The target, a CHCH domain-containing protein from Oomycota, poses a problem of mixed chemistry. Its helices expose leucine, alanine, phenylalanine and methionine, with lysine, arginine and glutamate close by. A binder has to cover the nonpolar surface while leaving those charges either solvated or paired. Here the binder is a helical minibinder of 87 residues. All structures and binding outcomes in this document are computed predictions, not measurements.

Target sequence: MAEERKTVTLPDTDNTSLTCAARILAHECADANLEFMRCKQRDANPRACLVQGEKVTAAVLKTLREVETNCGETYAAYKQALKKSWHRIDETRKEQAALEQCWRQHKGYNQEQADN

Starting binder: MSYVEVFESKEIQSAKESLIEYFSEYHGVDKEELRKVFNKLKEKVKKNEPKSFDELVDLAFDVQDEKPILFFVLIIFVSNAYALAEQ

The two are predicted to dock like this:
Amino acid sequence: MAEERKTVTLPDTDNTSLTCAARILAHECADANLEFMRCKQRDANPRACLVQGEKVTAAVLKTLREVETNCGETYAAYKQALKKSWHRIDETRKEQAALEQCWRQHKGYNQEQADN
Amino acid sequence: MSYVEVFESKEIQSAKESLIEYFSEYHGVDKEELRKVFNKLKEKVKKNEPKSFDELVDLAFDVQDEKPILFFVLIIFVSNAYALAEQ
């Protein structure tokens, strides 16, 4: 069953969820973002590179779901702290660090250094 | 590259136009609303010269006008700017 992209990108998320995950999204979606940017370097037509745009959008949504599923407690704590601080990220560094530490552990990023 | 330099690049401007076309065509987002928030963000980046990604995200939040879909598009956009700045 192929779902249309419209239902995946519209109203599944909120601004607090996006803010809290923004650094994780930038890191996890970097390859899709660079592919999109390289396509745009070759073809400035606004209707070009739509496949790459879909891949970026899908990567963002996939990462958001994965954060919620695997780091839901630290994500919820960070969202609450951000709401209390009126979206001032600099006032929520403890909660940001906790979410991002959970994410690094979930993905295993520190373990590749030990193997090589 | 600084975020000011990234926001002046042809690459980021082309990506902006493709995001506008994609979200307008396939998700029904109003092109004029998208252009307005992109222009406001560019102006804020020029004025504030953000030095970190968190500062850039804060600027994107300031311009989104309480519409989650606009902020979603802006988050994709600033993630692209981050990737270009780190290149």
């Amino acid at each position: 069953m192929a779902e249309e992209r419209k239902t995946v990108t519209l109203p599944d998320t909120d601004n607090t969820s996006l803010t809290c995950a923004a650094r994780i999204l930038a890191h996890e979606c970097a390859d899709a973002n660079l592919e999109f940017m390289r396509c745009k370097q070759r073809d400035a037509n606004p209707r070009a590179c739509l496949v790459q745009g879909e891949k970026v959008t899908a990567a963002v949504l996939k990462t958001l779901r994965e954060v919620e599923t695997n780091c839901g407690e630290t994500y919820a704590a960070y969202k609450q702290a951000l709401k209390k601080s009126w979206h001032r990220i600099d006032e929520t560094r403890k909660e940001q660090a906790a979410l991002e530490q959970c994410w690094r552990q979930h993905k295993g990023y520190n373990q590749e250094q030990a193997d090589n | 590259m600084s975020y000011v330099e990234v926001f002046e690049s042809k690459e980021i401007q082309s990506a902006k136009e493709s995001l506008i076309e994609y979200f307008s065509e396939y998700h029904g987002v109003d092109k004029e609303e998208l252009r307005k928030v992109f222009n406001k963000l560019k102006e804020k980046v020029k004025k504030n010269e953000p030095k970190s990604f968190d500062e850039l995200v804060d600027l994107a939040f300031d311009v989104q006008d309480e519409k989650p879909i606009l902020f979603f598009v802006l988050i994709i956009f600033v993630s692209n700017a981050y990737a270009l700045a780190e290149q």

Each design is made from, and compared with, the best one so far, which we call the template.

## Design 1: position 75

The predicted effect of p.Ile75Phe is strongly unfavorable for binding. On binder helix 5, Ile75 only grazes target Leu18, Ala22 and Leu25, whereas the ring presses against the latter two. Meanwhile binder Asp54 loses target Ile89 and its hydrogen bond to Gln96, so the extra bulk may disturb the seating of helix 4.

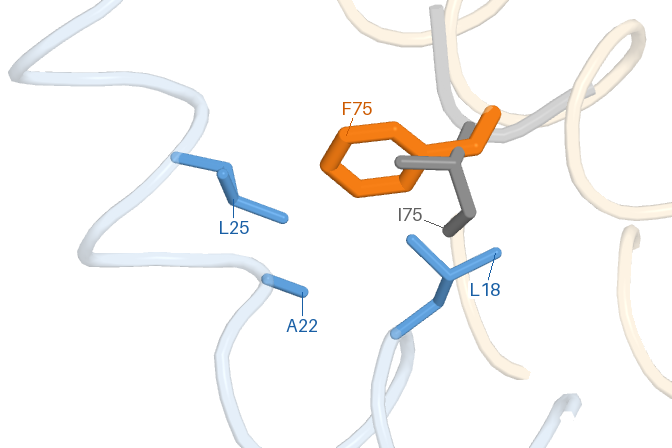
Mutation p.Ile75Phe beside target Leu18, Ala22 and Leu25, with the old side chain gray, the new one orange and target residues blue. Here and below, any dashes link polar atoms that lie close in one sampled model; a bond that most other predictions lack is treated as absent in the text.

## Design 2: position 14

With p.Ser14Glu, we expect a far poorer binder than the template. The serine rests on target Lys40; glutamate forms no salt bridge there and merely brushes Gln41. Neighbors on binder helix 2 also lose contacts with target Phe36 and Pro46, suggesting that a long, charged side chain fits badly here.

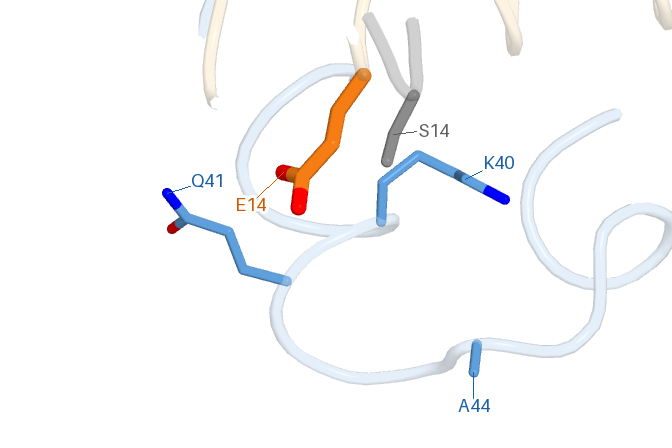
Mutation p.Ser14Glu with target Lys40, Gln41 and Ala44.

## Design 3: position 14

Against the target, p.Ser14Ala makes for an essentially unchanged binder in the prediction. Alanine lies against target Lys40 as serine does, so small size probably matters more than the hydroxyl. The template keeps serine.

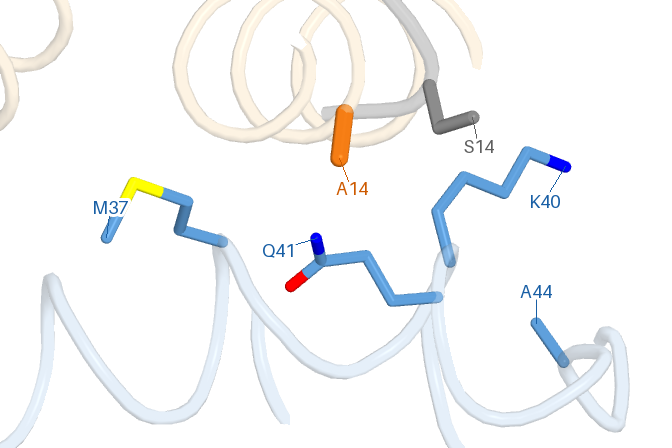
Mutation p.Ser14Ala with target Met37, Lys40, Gln41 and Ala44.

## Design 4: position 22

For p.Tyr22Phe, the computed effect on binding is unfavorable. Tyrosine covers target Leu50 and Glu54, while phenylalanine trades Leu50 for Gly53. Further along helix 2, binder Ser14, Ala15 and Glu17 each lose packing, so keeping the ring without its hydroxyl seems to seat the helix less well.

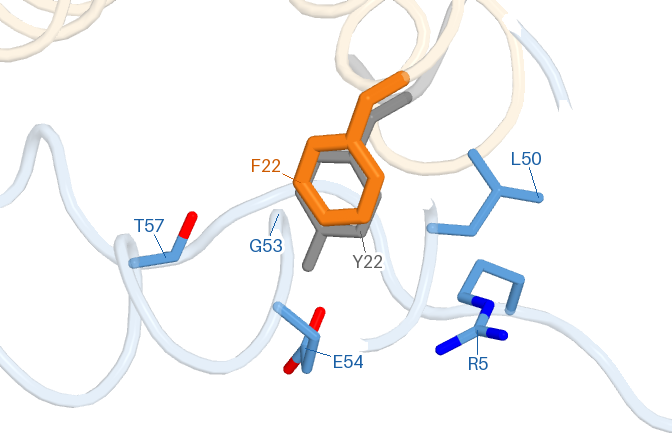
Mutation p.Tyr22Phe near target Leu50, Gly53 and Glu54.

## Design 5: position 19

Putting p.Leu19Pro in the binder is predicted to leave it much poorer than the template. Proline reaches target Phe36, where leucine has no steady contact, but binder Glu11, Ser14 and Ala15 all lose packing. Proline lacks the amide hydrogen that a helix needs and probably distorts helix 2.

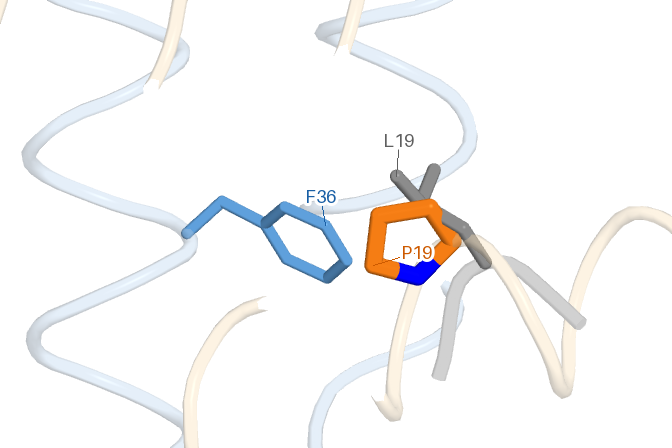
Mutation p.Leu19Pro beside target Phe36.

## Design 6: position 22

Against the target, p.Tyr22Leu makes for a better predicted binder and becomes the template. Leucine touches target Leu50, Gly53 and Glu54 together, which neither ring manages. Binder Ser18 gains a hydrogen bond to the backbone of target Ala48, and binder Glu21 a salt bridge to target Arg47. The smaller, branched side chain plausibly lets helix 2 settle against that loop.

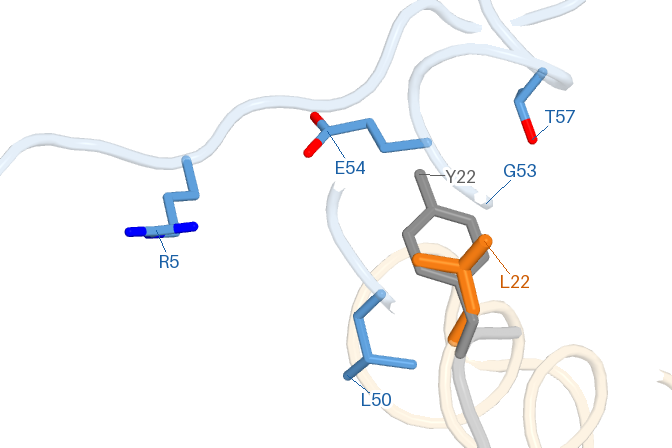
Mutation p.Tyr22Leu near target Leu50, Gly53 and Glu54.

## Design 7: position 58

The modelled effect of p.Asp58His is neutral for binding. Aspartate leans on target Ile89, whereas histidine hydrogen-bonds to the backbone of target His87. Losses elsewhere, including the bond from binder Gln64 to target Asn15, may offset that gain. Asp58 stays in the template.

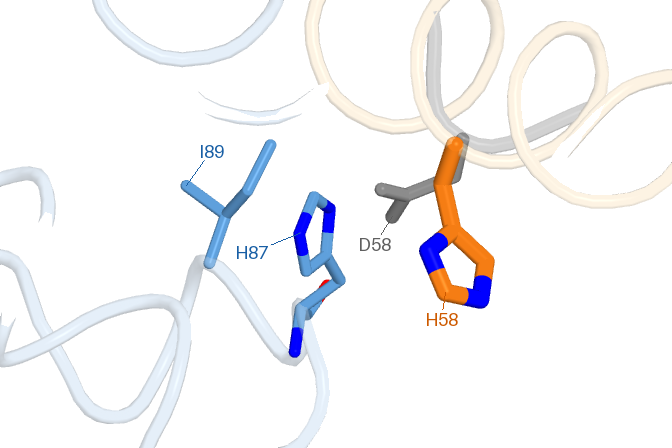
Mutation p.Asp58His with target His87 and Ile89.

## Design 8: positions 11, 17 and 21

With p.Glu11Asp/p.Glu17Asn/p.Glu21Asp, the binder is expected to fall far below the template. Its Asp11 still hydrogen-bonds to target Gln41, but its Asn17 leaves target Pro46 and its Asp21 loses the salt bridge to target Arg47. Each side chain is a methylene shorter, so lost reach is a reasonable explanation, though we cannot single out a mutation.

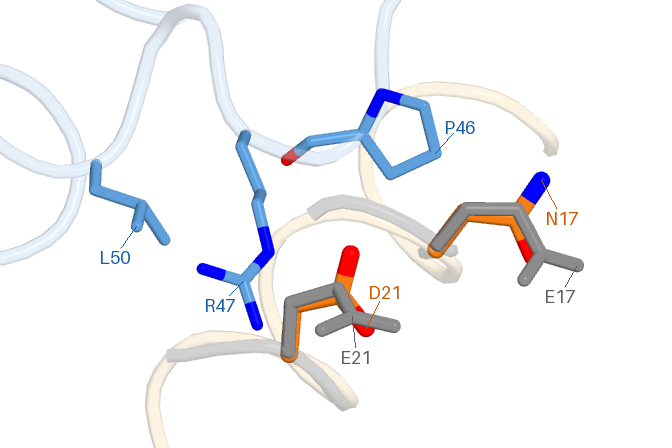
Mutations p.Glu21Asp and p.Glu17Asn near target Pro46, Arg47 and Leu50.

## Design 9: position 80

Against the target, p.Asn80Tyr is computed to make a far worse binder. Asparagine sits on target Asn33 and Met37; tyrosine lies across Leu34, Met37 and Gln41 instead. The whole binder shifts, and its Glu11 and Ser14 lose packing. The ring is apparently too large for the original arrangement.

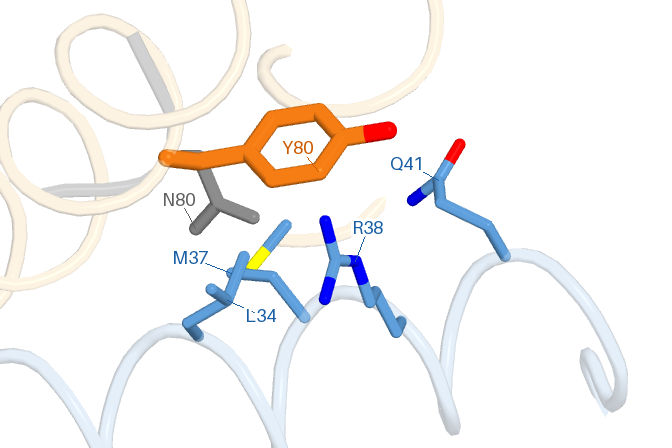
Mutation p.Asn80Tyr with target Leu34, Met37, Arg38 and Gln41, the old binder laid onto the new pose.

## Design 10: position 11

The predicted effect of p.Glu11Leu is favorable for binding, and it joins Leu22 in the template. Glutamate contacts and hydrogen-bonds to target Gln41. Leucine gives up the bond but spreads over target Met37, Lys40 and Gln41. Burying methionine and the aliphatic stems of its polar neighbors seems to outweigh both that bond and the packing lost at binder Ser14.

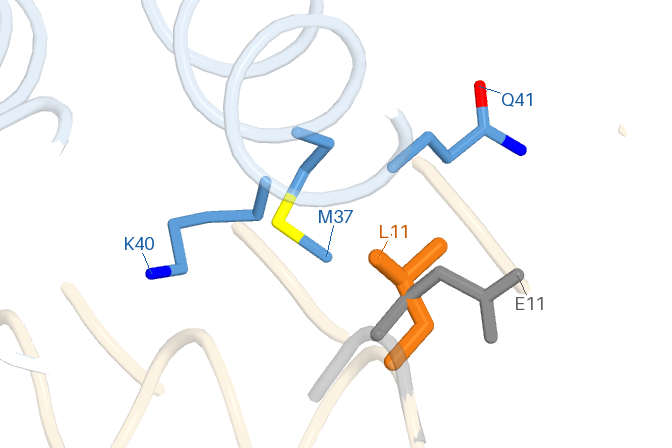
Mutation p.Glu11Leu with target Met37, Lys40 and Gln41.

## Design 11: positions 19, 58 and 64

A binder carrying p.Leu19Arg/p.Asp58Leu/p.Gln64Tyr is predicted to be far poorer than the template. The original residues meet target Phe36, Ile89 and Asn15, respectively. The variant cannot be placed reliably on the target, so there are no new contacts to interpret. A charge beside target Phe36 could be costly, but that is conjecture.

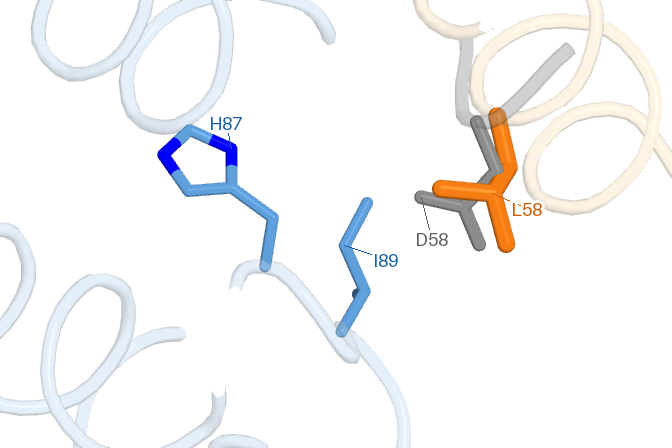
Mutation p.Asp58Leu near target His87 and Ile89, the variant laid onto the template's pose.

## Design 12: positions 54, 61 and 72

Against the target, p.Asp54Glu/p.Phe61Ile/p.Phe72Met makes for a much worse modelled binder. Glutamate keeps the charge of binder Asp54 but loses its salt bridges to target Arg23 and Arg93. Isoleucine exchanges target Asn15 and His87 for Thr19 and Ile89. Methionine holds target Val60 and Leu61 but lets go of Leu10, Leu18 and Thr57. Any of these changes could contribute.

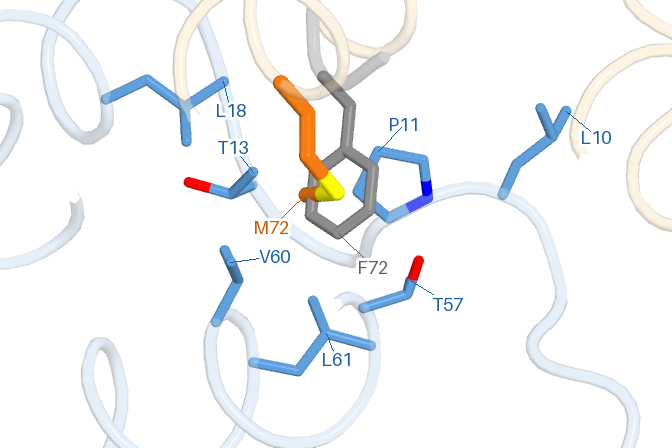
Mutation p.Phe72Met among target Leu10, Leu18, Thr57, Val60 and Leu61.

## Design 13: positions 11, 21 and 82

For p.Leu11Lys/p.Glu21Met/p.Tyr82Met, the computed effect on binding is strongly unfavorable. The new lysine loses contact with target Lys40, perhaps through repulsion. Binder Met21 still lies on target Pro46 and Arg47 but cannot form a salt bridge, and binder Met82 loses the tyrosine's hydrogen bond to target His27. Their separate costs are unknown.

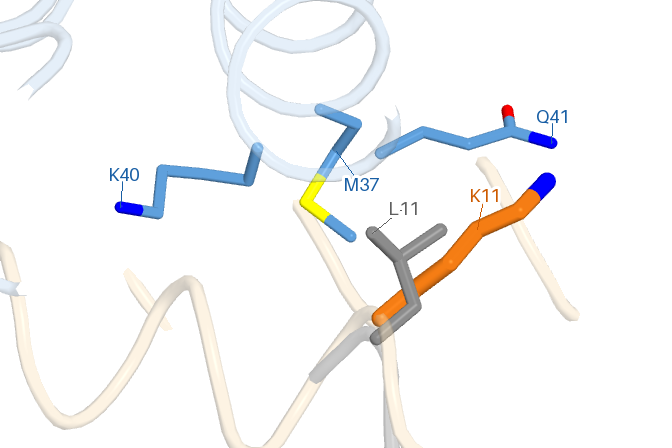
Mutation p.Leu11Lys with target Met37, Lys40 and Gln41.

## Design 14: position 73

With p.Val73Phe, we expect a poorer binder than the template. Neither side chain has a steady contact with the target, so the effect is presumably indirect. The ring may alter packing within the binder, whose Asp54 loses its salt bridge to target Arg23.

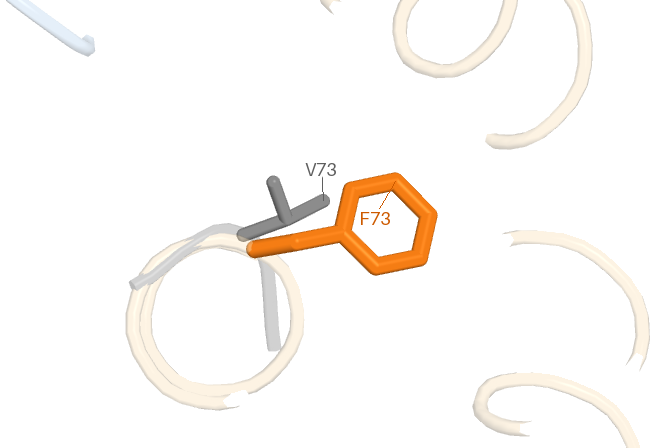
Mutation p.Val73Phe, with no target residue close enough to draw.

## Design 15: positions 23, 68 and 69

Against the target, p.Phe23Met/p.Pro68Val/p.Ile69Gln makes for a far worse predicted binder. Binder Phe23 and Ile69 both rest on target Leu10, and neither replacement does. Valine loses the proline's glancing contacts, and the binder moves on the target. Uncovering target Leu10 may matter, but so may changing the backbone preference at binder position 68.

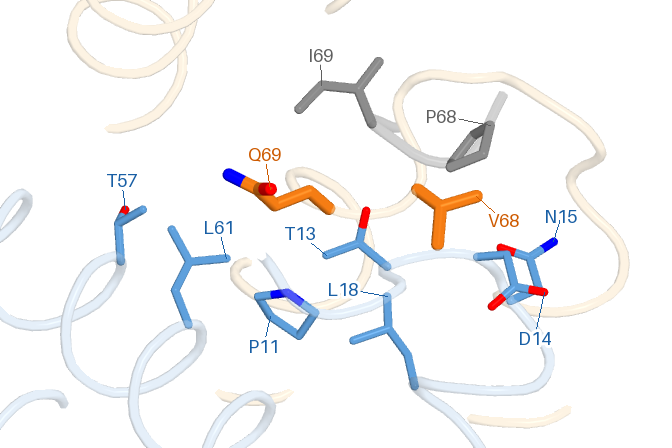
Mutations p.Ile69Gln and p.Pro68Val near target Pro11, Thr13, Asn15 and Leu18.

## Design 16: position 17

The modelled effect of p.Glu17Lys is neutral for binding, and the template keeps glutamate. Both side chains lie against target Pro46, which suggests that this contact uses their methylene groups and cares little about the terminal charge.

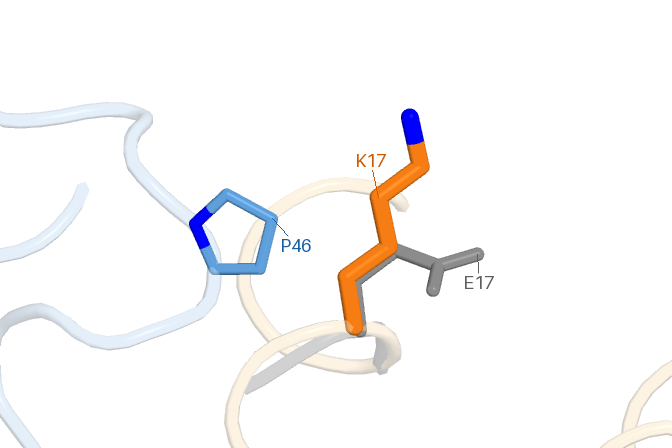
Mutation p.Glu17Lys beside target Pro46.

## Design 17: positions 27, 61 and 75

A binder with p.His27Tyr/p.Phe61His/p.Ile75Asn is expected to be poorer than the template. Binder His27 touches target Leu10 and hydrogen-bonds to Glu54; tyrosine turns to target Lys6, Thr7 and Val8. The new histidine bonds to target His87 but leaves Asn15. Asparagine, like isoleucine, skims target Leu18, Ala22 and Leu25, probably a poor setting for an amide, although its share is not isolated.

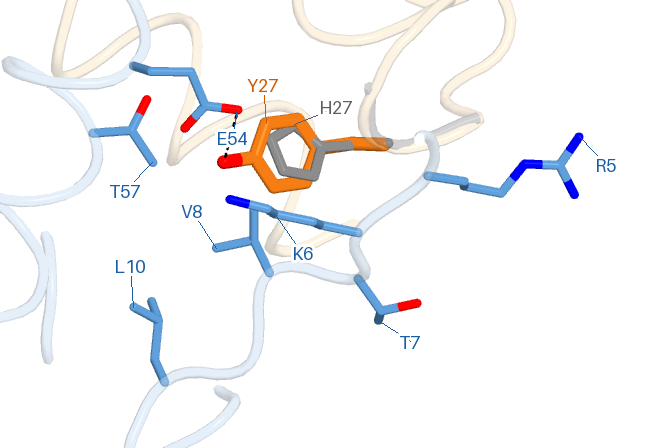
Mutation p.His27Tyr with target Lys6, Thr7, Val8, Leu10 and Glu54.

## Design 18: position 25

Against the target, p.Glu25Asp leaves predicted binding about unchanged and is not carried forward. Aspartate preserves the salt bridge to target Arg47 and adds both a salt bridge and a backbone hydrogen bond with target Arg5. Those additions may only just repay the cost of shedding water.

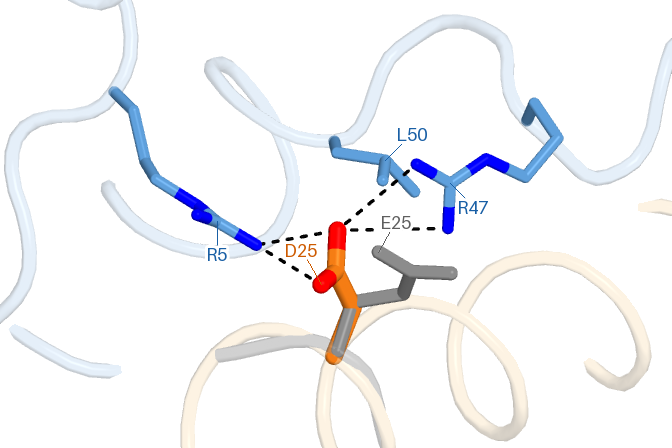
Mutation p.Glu25Asp near target Arg5, Arg47 and Leu50.

## Design 19: positions 12, 61 and 80

The computed effect of p.Ile12Met/p.Phe61Tyr/p.Asn80Leu is favorable for binding, and all three enter the template. Methionine only brushes target Met37, as isoleucine does, and tyrosine preserves the ring's contacts with target Asn15 and His87. Leucine keeps the asparagine's current partners, target Phe36 and Met37, and adds Asn33. A better nonpolar match there is plausible, but no design tests it alone.

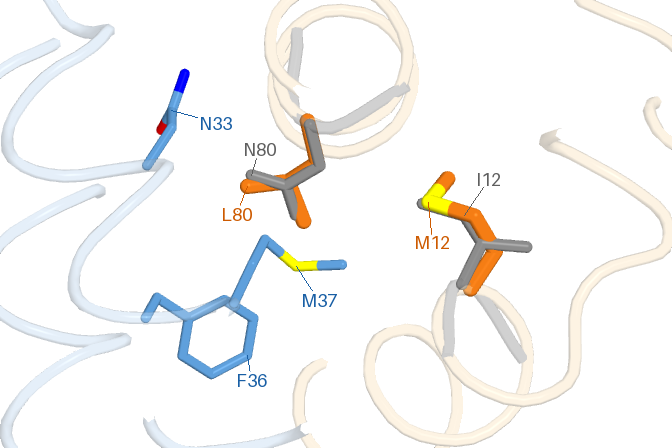
Mutations p.Asn80Leu and p.Ile12Met with target Asn33, Phe36 and Met37.

## The resulting binder

The best design overall is design 19, which carries p.Glu11Leu/p.Ile12Met/p.Tyr22Leu/p.Phe61Tyr/p.Asn80Leu. It is predicted to bind far better than the starting binder, and its interface is modelled with confidence.

Final sequence: MSYVEVFESKLMQSAKESLIELFSEYHGVDKEELRKVFNKLKEKVKKNEPKSFDELVDLAYDVQDEKPILFFVLIIFVSLAYALAEQ

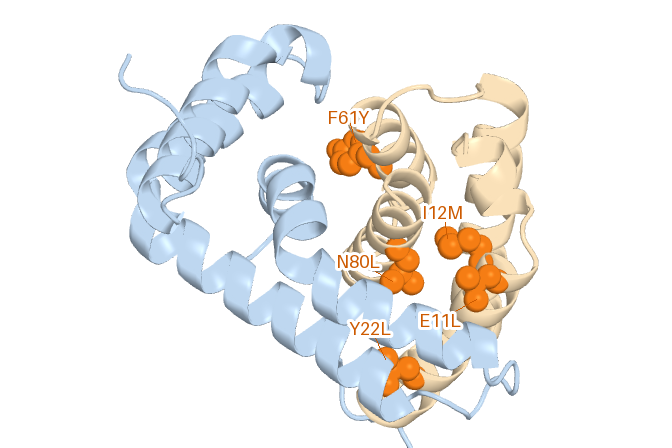
The final complex, with the target pale blue, the binder pale orange and side chains that differ from the start as orange spheres.

## What this target wants

On binder helix 2, the predictions favor leucine at position 11, over target Met37 and Lys40, and at 22, over target Leu50 and Gly53. These are the clearest lessons, since each comes from a single mutation. Between them, the models favor a small residue at 14 and retain Ser18 to bond with the target's loop backbone, along with a glutamate at 21 that reaches target Arg47. Binder position 17 accepts either charge, and 25 either acid.

On helices 4 and 5, the favored binder sets Asp54 against target Arg23 and Arg93, phenylalanine or tyrosine at 61 against target Asn15 and His87, Phe72 in the nonpolar patch around target Leu18 and Val60, and Leu80 over target Phe36 and Met37. These preferences are less certain because they rest on combined mutations.

The predictions argue against proline at binder position 19, glutamate at 14, phenylalanine at 22, 73 or 75, and tyrosine at 80. Overall they favor moderately sized nonpolar side chains that fill the available space while leaving the surrounding salt bridges and hydrogen bonds within reach.